Researcher: We have a nanobody directed at a DUF1540 domain-containing protein from Clostridium.

The target sequence is MVLLQCSVHNCIHNNSNYCNLNQITIGGSNTYQPDGTNCENFINKSSALTNSISINTPYSNVNCKAEQCIYNKKLKCTANSIDISGYTSSTSEETLCATFQYNPN

The starting design is QVKLEESGGGLVQAGGSLRLSCAASGRTDSINWLGWFRQTPGKERELVAAIDVEDGSTHYADSVKGRFTISRDNAKSTVYLQMNSLKPEDTAVYYCAAAVEGEYDYYWGPGTQVTVSS

Predicted starting complex, target first:
């Protein structure tokens, strides 16, 4: 489990800077920078109508396709904490993992 | 599919102790972690404690740290919450929760009421 902070407040899953999902997937194969990544589970609040249980937890499992990141081990995030950014995102591609660090090795 | 059933809730006086149990059945081999959430009316379900199935690491809400202990019986797919030094503020419905690999929503038990009287 990873401490997951998310500033994407217009995502339906966001609750007080945390995520209601028990796991997420970070996209961004072959990227060298954080802005080449994205949260694949982003859903804009304005495009969805759901009844969901409101959850407050700082932890989620994080799968990650960004294999160039130093924290990526076998497509899983091994960081203790991550930050997802994209305050005014309207699409998944406008989100990013701000914790991404390119692994030169 | 995973099914969760809680037991051990009830009425207890402040300063007392209570032990909750949660039995998991079904496809339990795909569970990534098990935990306890609690909810009072009009509020969201908040994490109380969690245990990672793979490495056994535990996580606690600050409000219960040092008073509550989560543990797991691997042979029976059962998770426990030992609640000591109970306060009236701990009064809530306690839900067992499971995070399953490949599924984004939690599995939930029906909940068990814990009431702490002053």
């Amino acid at each position: 489990m990873v401490l997951l902070q998310c500033s994407v407040h217009n995502c339906i899953h966001n609750n007080s800077n945390y995520c209601n999902l028990n796991q997420i997937t970070i996209g961004g194969s072959n990227t060298y920078q954080p802005d080449g990544t994205n949260c694949e589970n982003f859903i804009n609040k304005s495009s969805a109508l759901t009844n969901s249980i409101s959850i407050n937890t700082p932890y989620s499992n994080v799968n990650c396709k960004a294999e160039q990141c130093i924290y990526n081990k076998k497509l899983k995030c091994t960081a203790n904490s991550i930050d997802i950014s994209g305050y005014t995102s309207s699409t998944s591609e406008e989100t990013l993992c701000a914790t991404f660090q390119y692994n030169p090795n | 599919q995973v099914k969760l059933e809680e037991s051990g809730g009830g009425l207890v006086q402040a300063g007392g102790s209570l032990r909750l149990s949660c039995a998991a059945s079904g496809r339990t081999d795909s569970i990534n972690w098990l935990g306890w959430f609690r909810q009072t009316p009009g509020k969201e379900r908040e994490l109380v404690a969690a245990i990672d199935v793979e490495d056994g690491s535990t996580h606690y809400a600050d409000s219960v740290k040092g008073r509550f202990t989560i543990s797991r019986d691997n042979a029976k797919s059962t998770v426990y919450l030992q609640m000591n030094s109970l306060k009236p503020e701990d009064t809530a419905v306690y839900y067992c929760a499971a995070a399953v690999e490949g599924e984004y929503d939690y599995y939930w038990g029906p909940g068990t009421q814990v009431t702490v009287s002053s």

How does it sit?

Modeller: The structures and effects on binding I describe all come from computation rather than experiment. Numbering runs sequentially along each chain, not by an antibody scheme.

The binder's CDR3 lies along target N22 and Q23, hydrogen bonding mostly through its backbone. Binder W33, A50 and H59 gather around target M1. The framework joins in too: R45 and L47 pair backbones with target N56, while F37 and W108 rest on target T57 and I55, respectively.

Researcher: Binder W33 rests on target M1, and G102 grazes target Q23. How would you characterise the impact of W33F/G102L on the bound state?

Modeller: It is predicted to be destabilised. F33 still meets target M1 and L102 hardly reaches target Q23, so the contacts don't explain the decline.

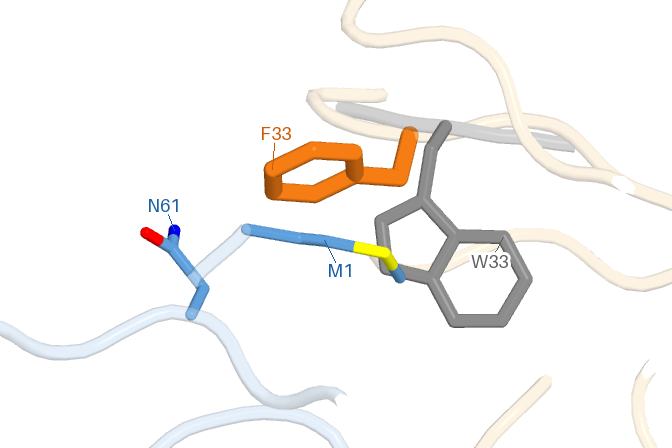
W33F near target M1 and N61, with the old side chain gray, the new one orange and target residues blue. These views use one predicted model apiece and draw its polar contacts as dashes; the text goes by what most predictions agree on, which may be fewer bonds.

Researcher: Binder D52 brushes target M1, A99 contacts target N22, and Y106 lies against target N22 and I55. Is D52H/A99Y/Y106H favourable or unfavourable?

Modeller: Strongly unfavourable in the prediction, with no reliable pose. A tyrosine may be too large for the alanine's space beside target N22, though any of the edits could be responsible.

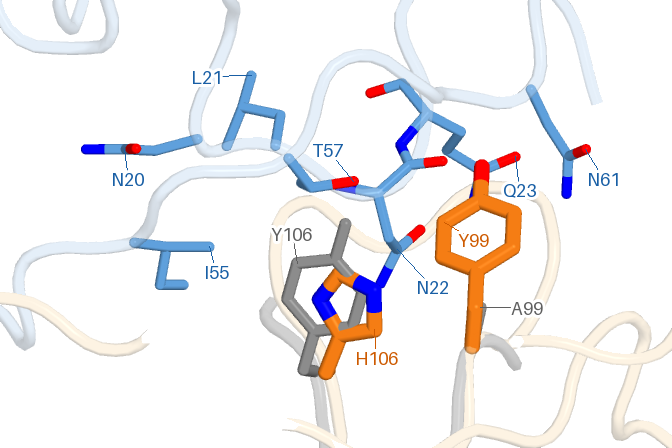
Y106H and A99Y laid onto the parent's pose, near target N22, Q23 and I55.

Researcher: Binder A50 and H59 both touch target M1, and H59 also meets target Y59. True or false: A50V/H59Y would favour binding.

Modeller: False; it is expected to disfavour binding heavily, and the placement becomes uncertain. Enlarging both residues may crowd the target's methionine.

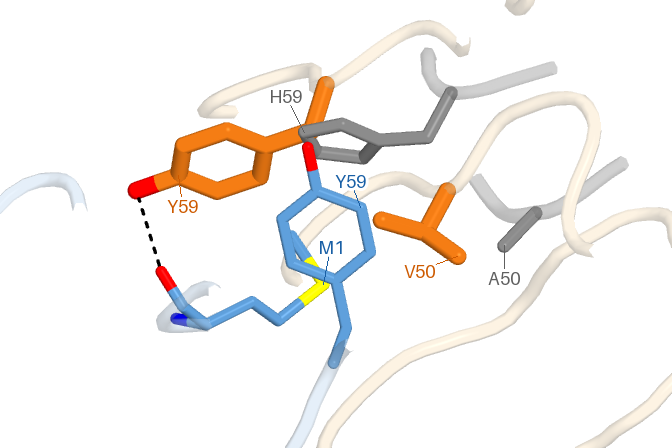
H59Y and A50V beside target M1 and Y59.

Researcher: Binder N32 skims target N61, and E54 has no steady partner. Does N32Y/E54D tighten or loosen the modelled complex?

Modeller: It loosens it greatly, leaving no dependable pose. The old contacts offer little explanation, though a ring at 32 may be hard to accommodate.

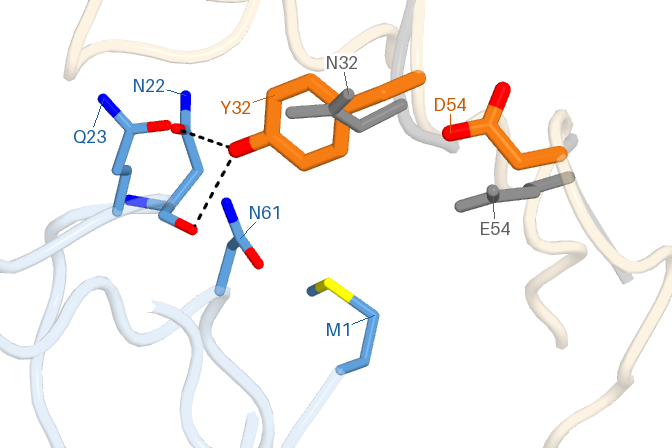
N32Y and E54D with target M1, N22, Q23 and N61.

Researcher: With binder N32 just reaching target N61 and W33 on target M1, would N32A/W33Y be a stronger or weaker candidate?

Modeller: Stronger, the prediction suggests, and it becomes the parent sequence. A32 remains marginal. Y33 keeps target M1, adds packing with target N61 and hydrogen bonds to the target's N22 backbone. A ring with a polar tip plausibly suits this mix of methionine and polar groups, though the edits aren't separated.

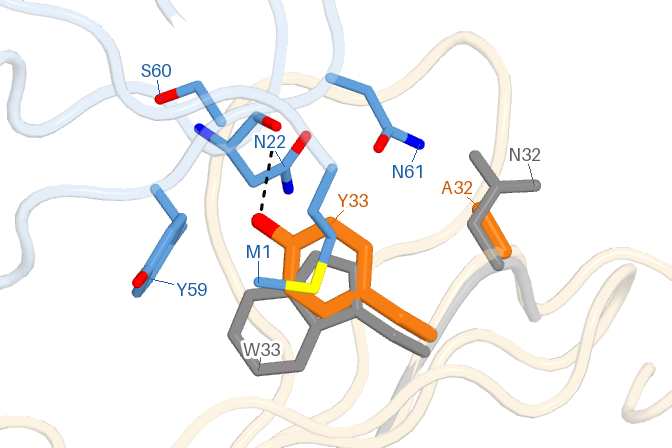
W33Y and N32A near target M1, N22 and N61.

Researcher: Binder H59 contacts target M1 and Y59, V100 makes a backbone hydrogen bond to target Q23, and G102 grazes that glutamine. What does H59I/V100A/G102F do to the bound state?

Modeller: The model destabilises it severely. I59 keeps both partners and F102 gains nothing, while A100 loses the hydrogen bond. Valine may help hold CDR3 in shape for that bond, but its role isn't isolated.

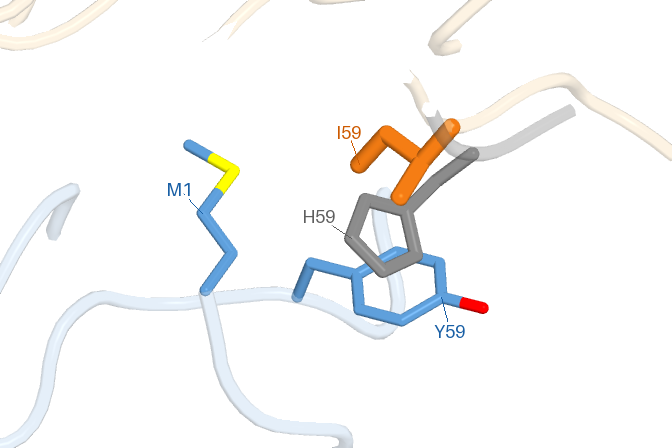
H59I beside target M1 and Y59.

Researcher: Binder Y104 lies against target L21, Q23 and N41, with its backbone bonded to target N22, while G102 is at the edge of target Q23. Is G102S/Y104M favourable or unfavourable?

Modeller: Very unfavourable, as computed, with no trustworthy pose. Methionine lacks tyrosine's ring and hydroxyl, which may matter on this partly polar patch; serine could also alter the loop.

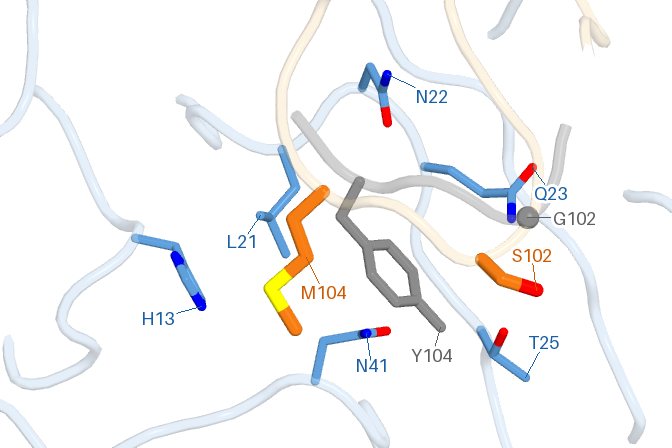
Y104M and G102S near target L21, N22, Q23 and N41.

Researcher: Binder Y33 touches target M1 and N61 and bonds to the target's N22 backbone; D52 brushes target M1. True or false: Y33N/D52L would favour binding.

Modeller: False; predicted binding is far poorer and the pose unresolved. Asparagine may be too small to span the ring's partners, and leucine removes a polar group near the target's first residue.

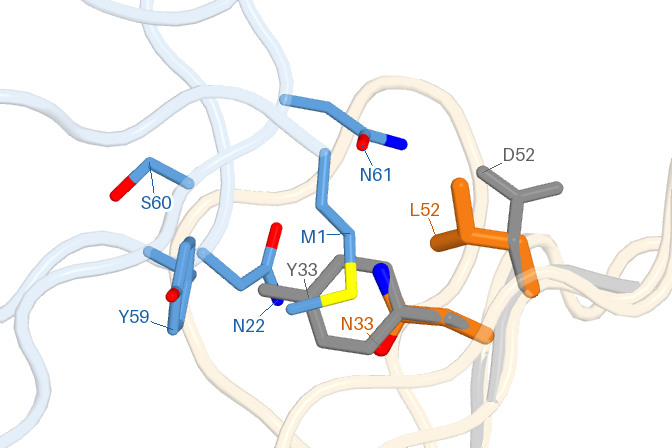
Y33N and D52L laid onto the parent's pose, near target M1, N22 and N61.

Researcher: Take that same binder Y33, plus H59, which rests on target M1 and Y59. Does Y33H/H59F tighten or loosen the complex?

Modeller: It tightens the modelled complex, giving a new parent sequence. H33 packs against target M1 and N22 and hydrogen bonds to target N61. F59 retains both partners. Histidine probably preserves the useful polar ring, while phenylalanine offers a more hydrophobic face to methionine and tyrosine. Either could supply the gain.

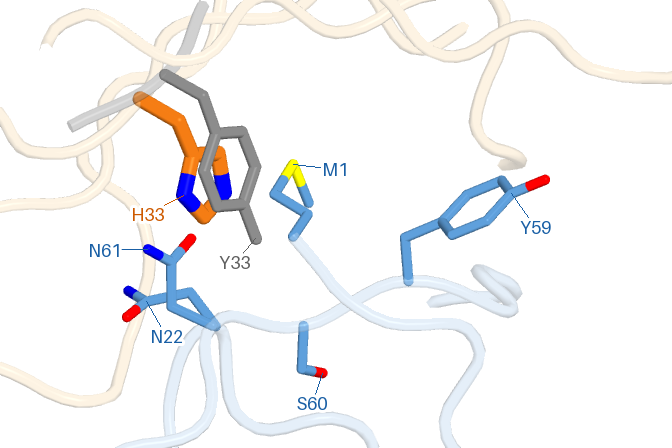
Y33H among target M1, N22 and N61.

Researcher: Binder F59 now lies on target M1 and Y59, while E101 only skims target Q23 and K76. Would F59W/E101Y be a stronger or weaker candidate?

Modeller: Much weaker, by prediction, with no settled placement. Tryptophan may overfill the space at 59, though E101Y could contribute.

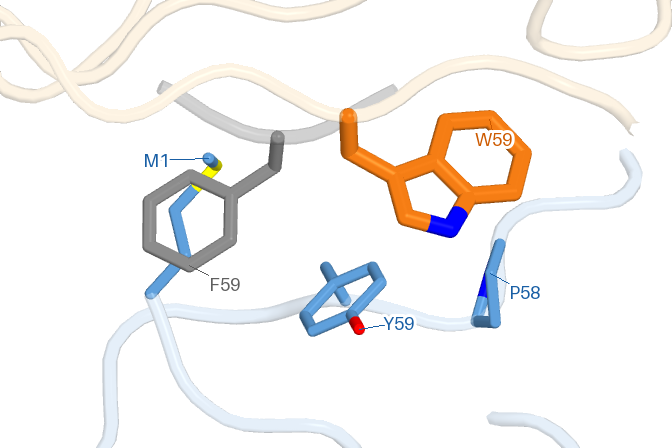
F59W near target M1, P58 and Y59.

Researcher: Binder E103 makes backbone hydrogen bonds with target N22 and Q23, and Y106 covers target N22 and I55. How does E103T/Y106L affect the bound state?

Modeller: It is greatly destabilised in the model, and the pose is unreliable. Leucine may not replace a flat ring's packing, and branched threonine could disturb the bonded backbone.

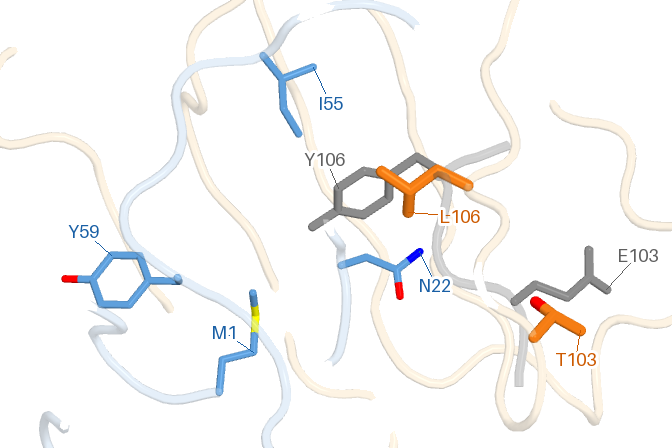
Y106L and E103T laid onto the parent's pose, near target N22 and I55.

Researcher: Binder A32 hardly reaches target N61. E103 bonds to target N22 and Q23, and Y104 bonds to target N22 while touching target L21, Q23 and N41. Is A32L/E103D/Y104Q favourable or unfavourable?

Modeller: Favourable, as predicted, and this is now the parent sequence. L32 packs against target Q23 and N61, probably filling space that alanine leaves empty. D103 and Q104 preserve the backbone bonds. Q104 also keeps target L21 and hydrogen bonds to target N41, but gives up packing on target Q23.

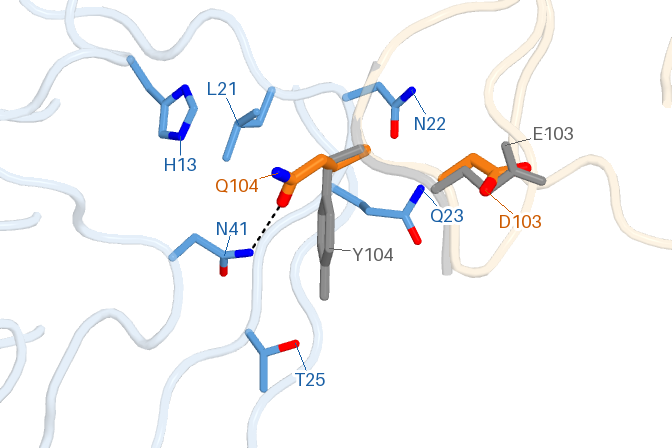
Y104Q and E103D near target L21, N22, Q23 and N41.

Researcher: Binder F59 contacts target M1 and Y59, and Y106 contacts target N22 and I55. True or false: F59Y/Y106G would favour binding.

Modeller: False; the computed binding falls sharply, with no credible pose. Glycine removes all side-chain packing at 106, a likely cost, although the added hydroxyl at 59 may also hurt.

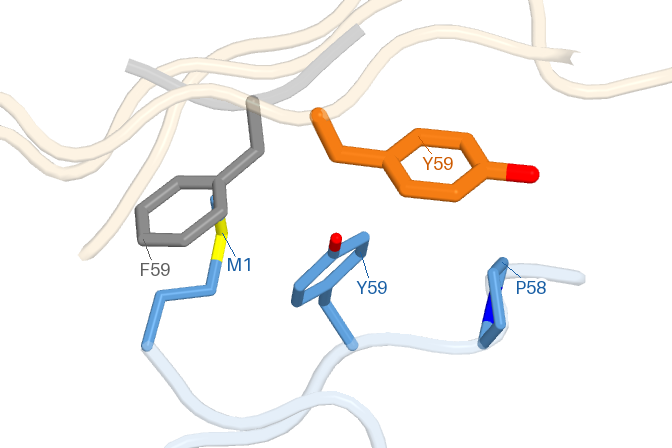
F59Y near target M1, P58 and Y59.

Researcher: Binder E101 grazes target Q23, and G102 now makes a backbone hydrogen bond to it. Does E101Q/G102Y tighten or loosen the complex?

Modeller: Neither; the modelled complex is about as stable, and the parent sequence stays. Q101 remains peripheral and Y102 keeps the bond, which needs no particular side chain. So neither the charge at 101 nor glycine at 102 appears essential here.

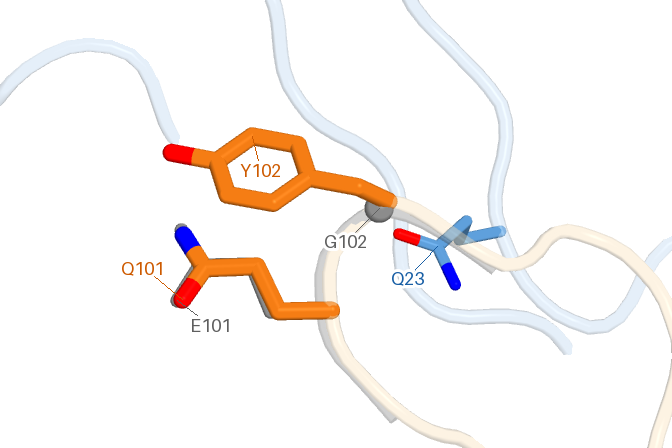
G102Y and E101Q beside target Q23.

Researcher: Binder F59 sits on target M1 and Y59, Q104 touches target L21 and bonds to target N22 and N41, and Y106 meets target N22 and I55. Is F59L/Q104N/Y106R a stronger or weaker candidate?

Modeller: Far weaker, the model suggests, and it cannot be placed with confidence. Two packing rings go at once, and the shorter amide may fall short of target N41.

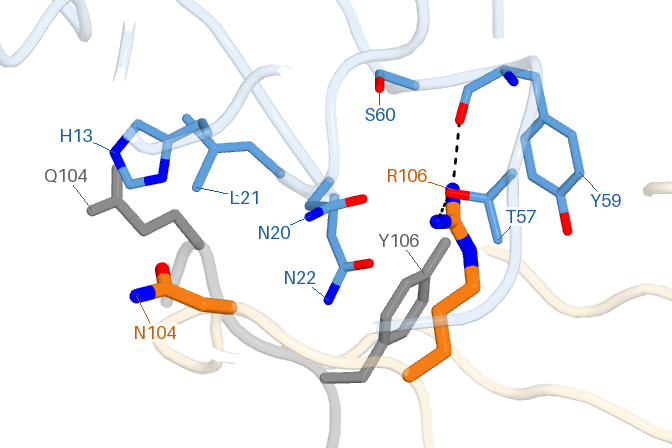
Y106R and Q104N with target H13, L21, N22 and T57.

Researcher: Binder L32 packs against target Q23 and N61, while Q104 engages target L21, N22 and N41. What is the impact of L32Y/Q104L on the bound state?

Modeller: A large predicted destabilisation, with no firm pose. Leucine's side chain cannot hydrogen bond to target N41, and tyrosine at 32 again accompanies a loss, perhaps through bulk.

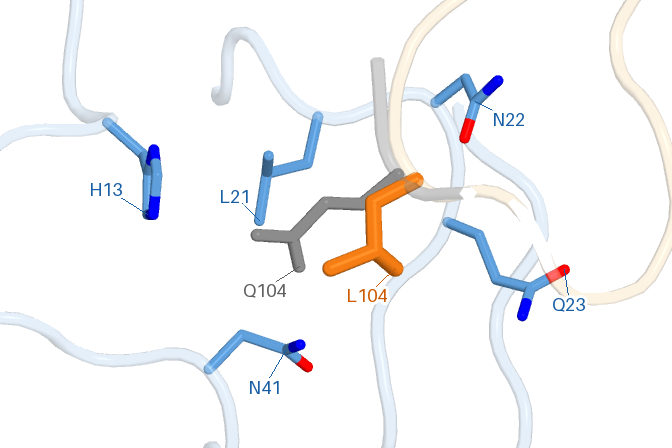
Q104L near target L21, N22, Q23 and N41.

Researcher: Binder D103 bonds through its backbone to target N22 and Q23, and Q104 has the partners just named. Is D103E/Q104Y favourable or unfavourable?

Modeller: Neither; it looks neutral in the prediction, so the parent sequence is kept. The backbone bonds persist, and Y104 trades the hydrogen bond with target N41 for packing on target Q23. Since this undoes two edits of A32L/E103D/Y104Q at no evident cost, leucine at 32 probably accounts for that gain.

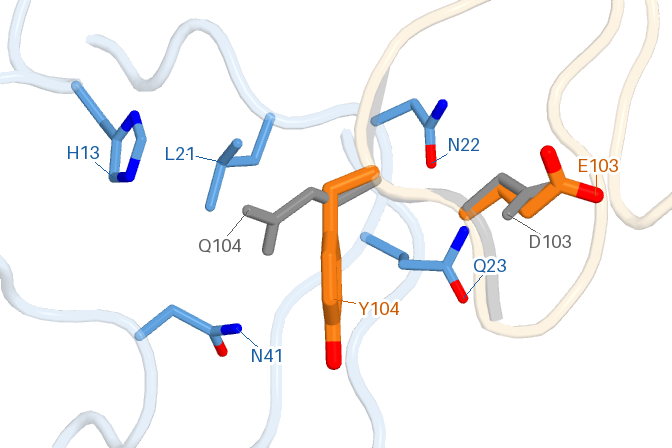
Q104Y and D103E near target L21, N22, Q23 and N41.

Researcher: Binder L32 rests on target Q23 and N61, F59 on target M1 and Y59, and D103 bonds to target N22 and Q23. True or false: L32S/F59Y/D103S would favour binding.

Modeller: False; it is predicted to disfavour binding strongly. Binder Y59 gains a hydrogen bond to the target's M1 backbone, and R45 gains one with target S54. However, S32 only grazes target N61, and S103 loses its bond to target Q23. Binder H33 stops packing on target N22, A50 leaves target M1, and D52 loses its bond to the target's M1 backbone. These scattered losses apparently outweigh the new bonds.

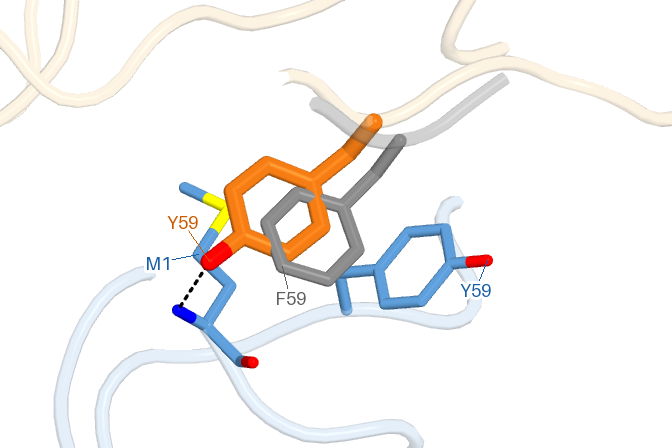
Binder F59Y beside target M1 and Y59.

Researcher: Which design comes out best overall?

Modeller: The current parent sequence, carrying N32L/W33H/H59F/E103D/Y104Q. Its predicted binding is far better than the start's, and its modelled interface is confident.

Its sequence is QVKLEESGGGLVQAGGSLRLSCAASGRTDSILHLGWFRQTPGKERELVAAIDVEDGSTFYADSVKGRFTISRDNAKSTVYLQMNSLKPEDTAVYYCAAAVEGDQDYYWGPGTQVTVSS

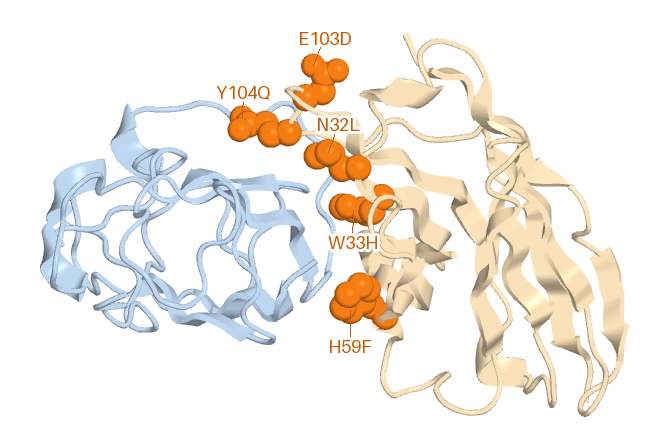
The whole final complex, with the target pale blue, the binder pale orange and side chains that differ from the start as orange spheres.

Researcher: What does this target want from a binder?

Modeller: The predictions favour a CDR3 backbone bonded to target N22 and Q23, with framework residues 37, 44, 45, 47 and 108 holding the target's I53 to Y59 stretch. Those framework positions are never varied, so their preferences are unknown.

Around target M1, Q23 and N61, they favour leucine at binder 32, a ring able to hydrogen bond at 33, and phenylalanine at 59. In CDR3, they favour an acidic residue at 103, glutamine or tyrosine at 104, and tyrosine at 106 against target N22 and I55. Positions 101 and 102 tolerate at least the glutamine and tyrosine pair.

They argue against replacing binder Y106, shrinking V100, enlarging A50 or A99, putting tyrosine at 32, or using tyrosine, tryptophan or an aliphatic residue at 59. All of these come with other edits, so each is a caution rather than a proven cause.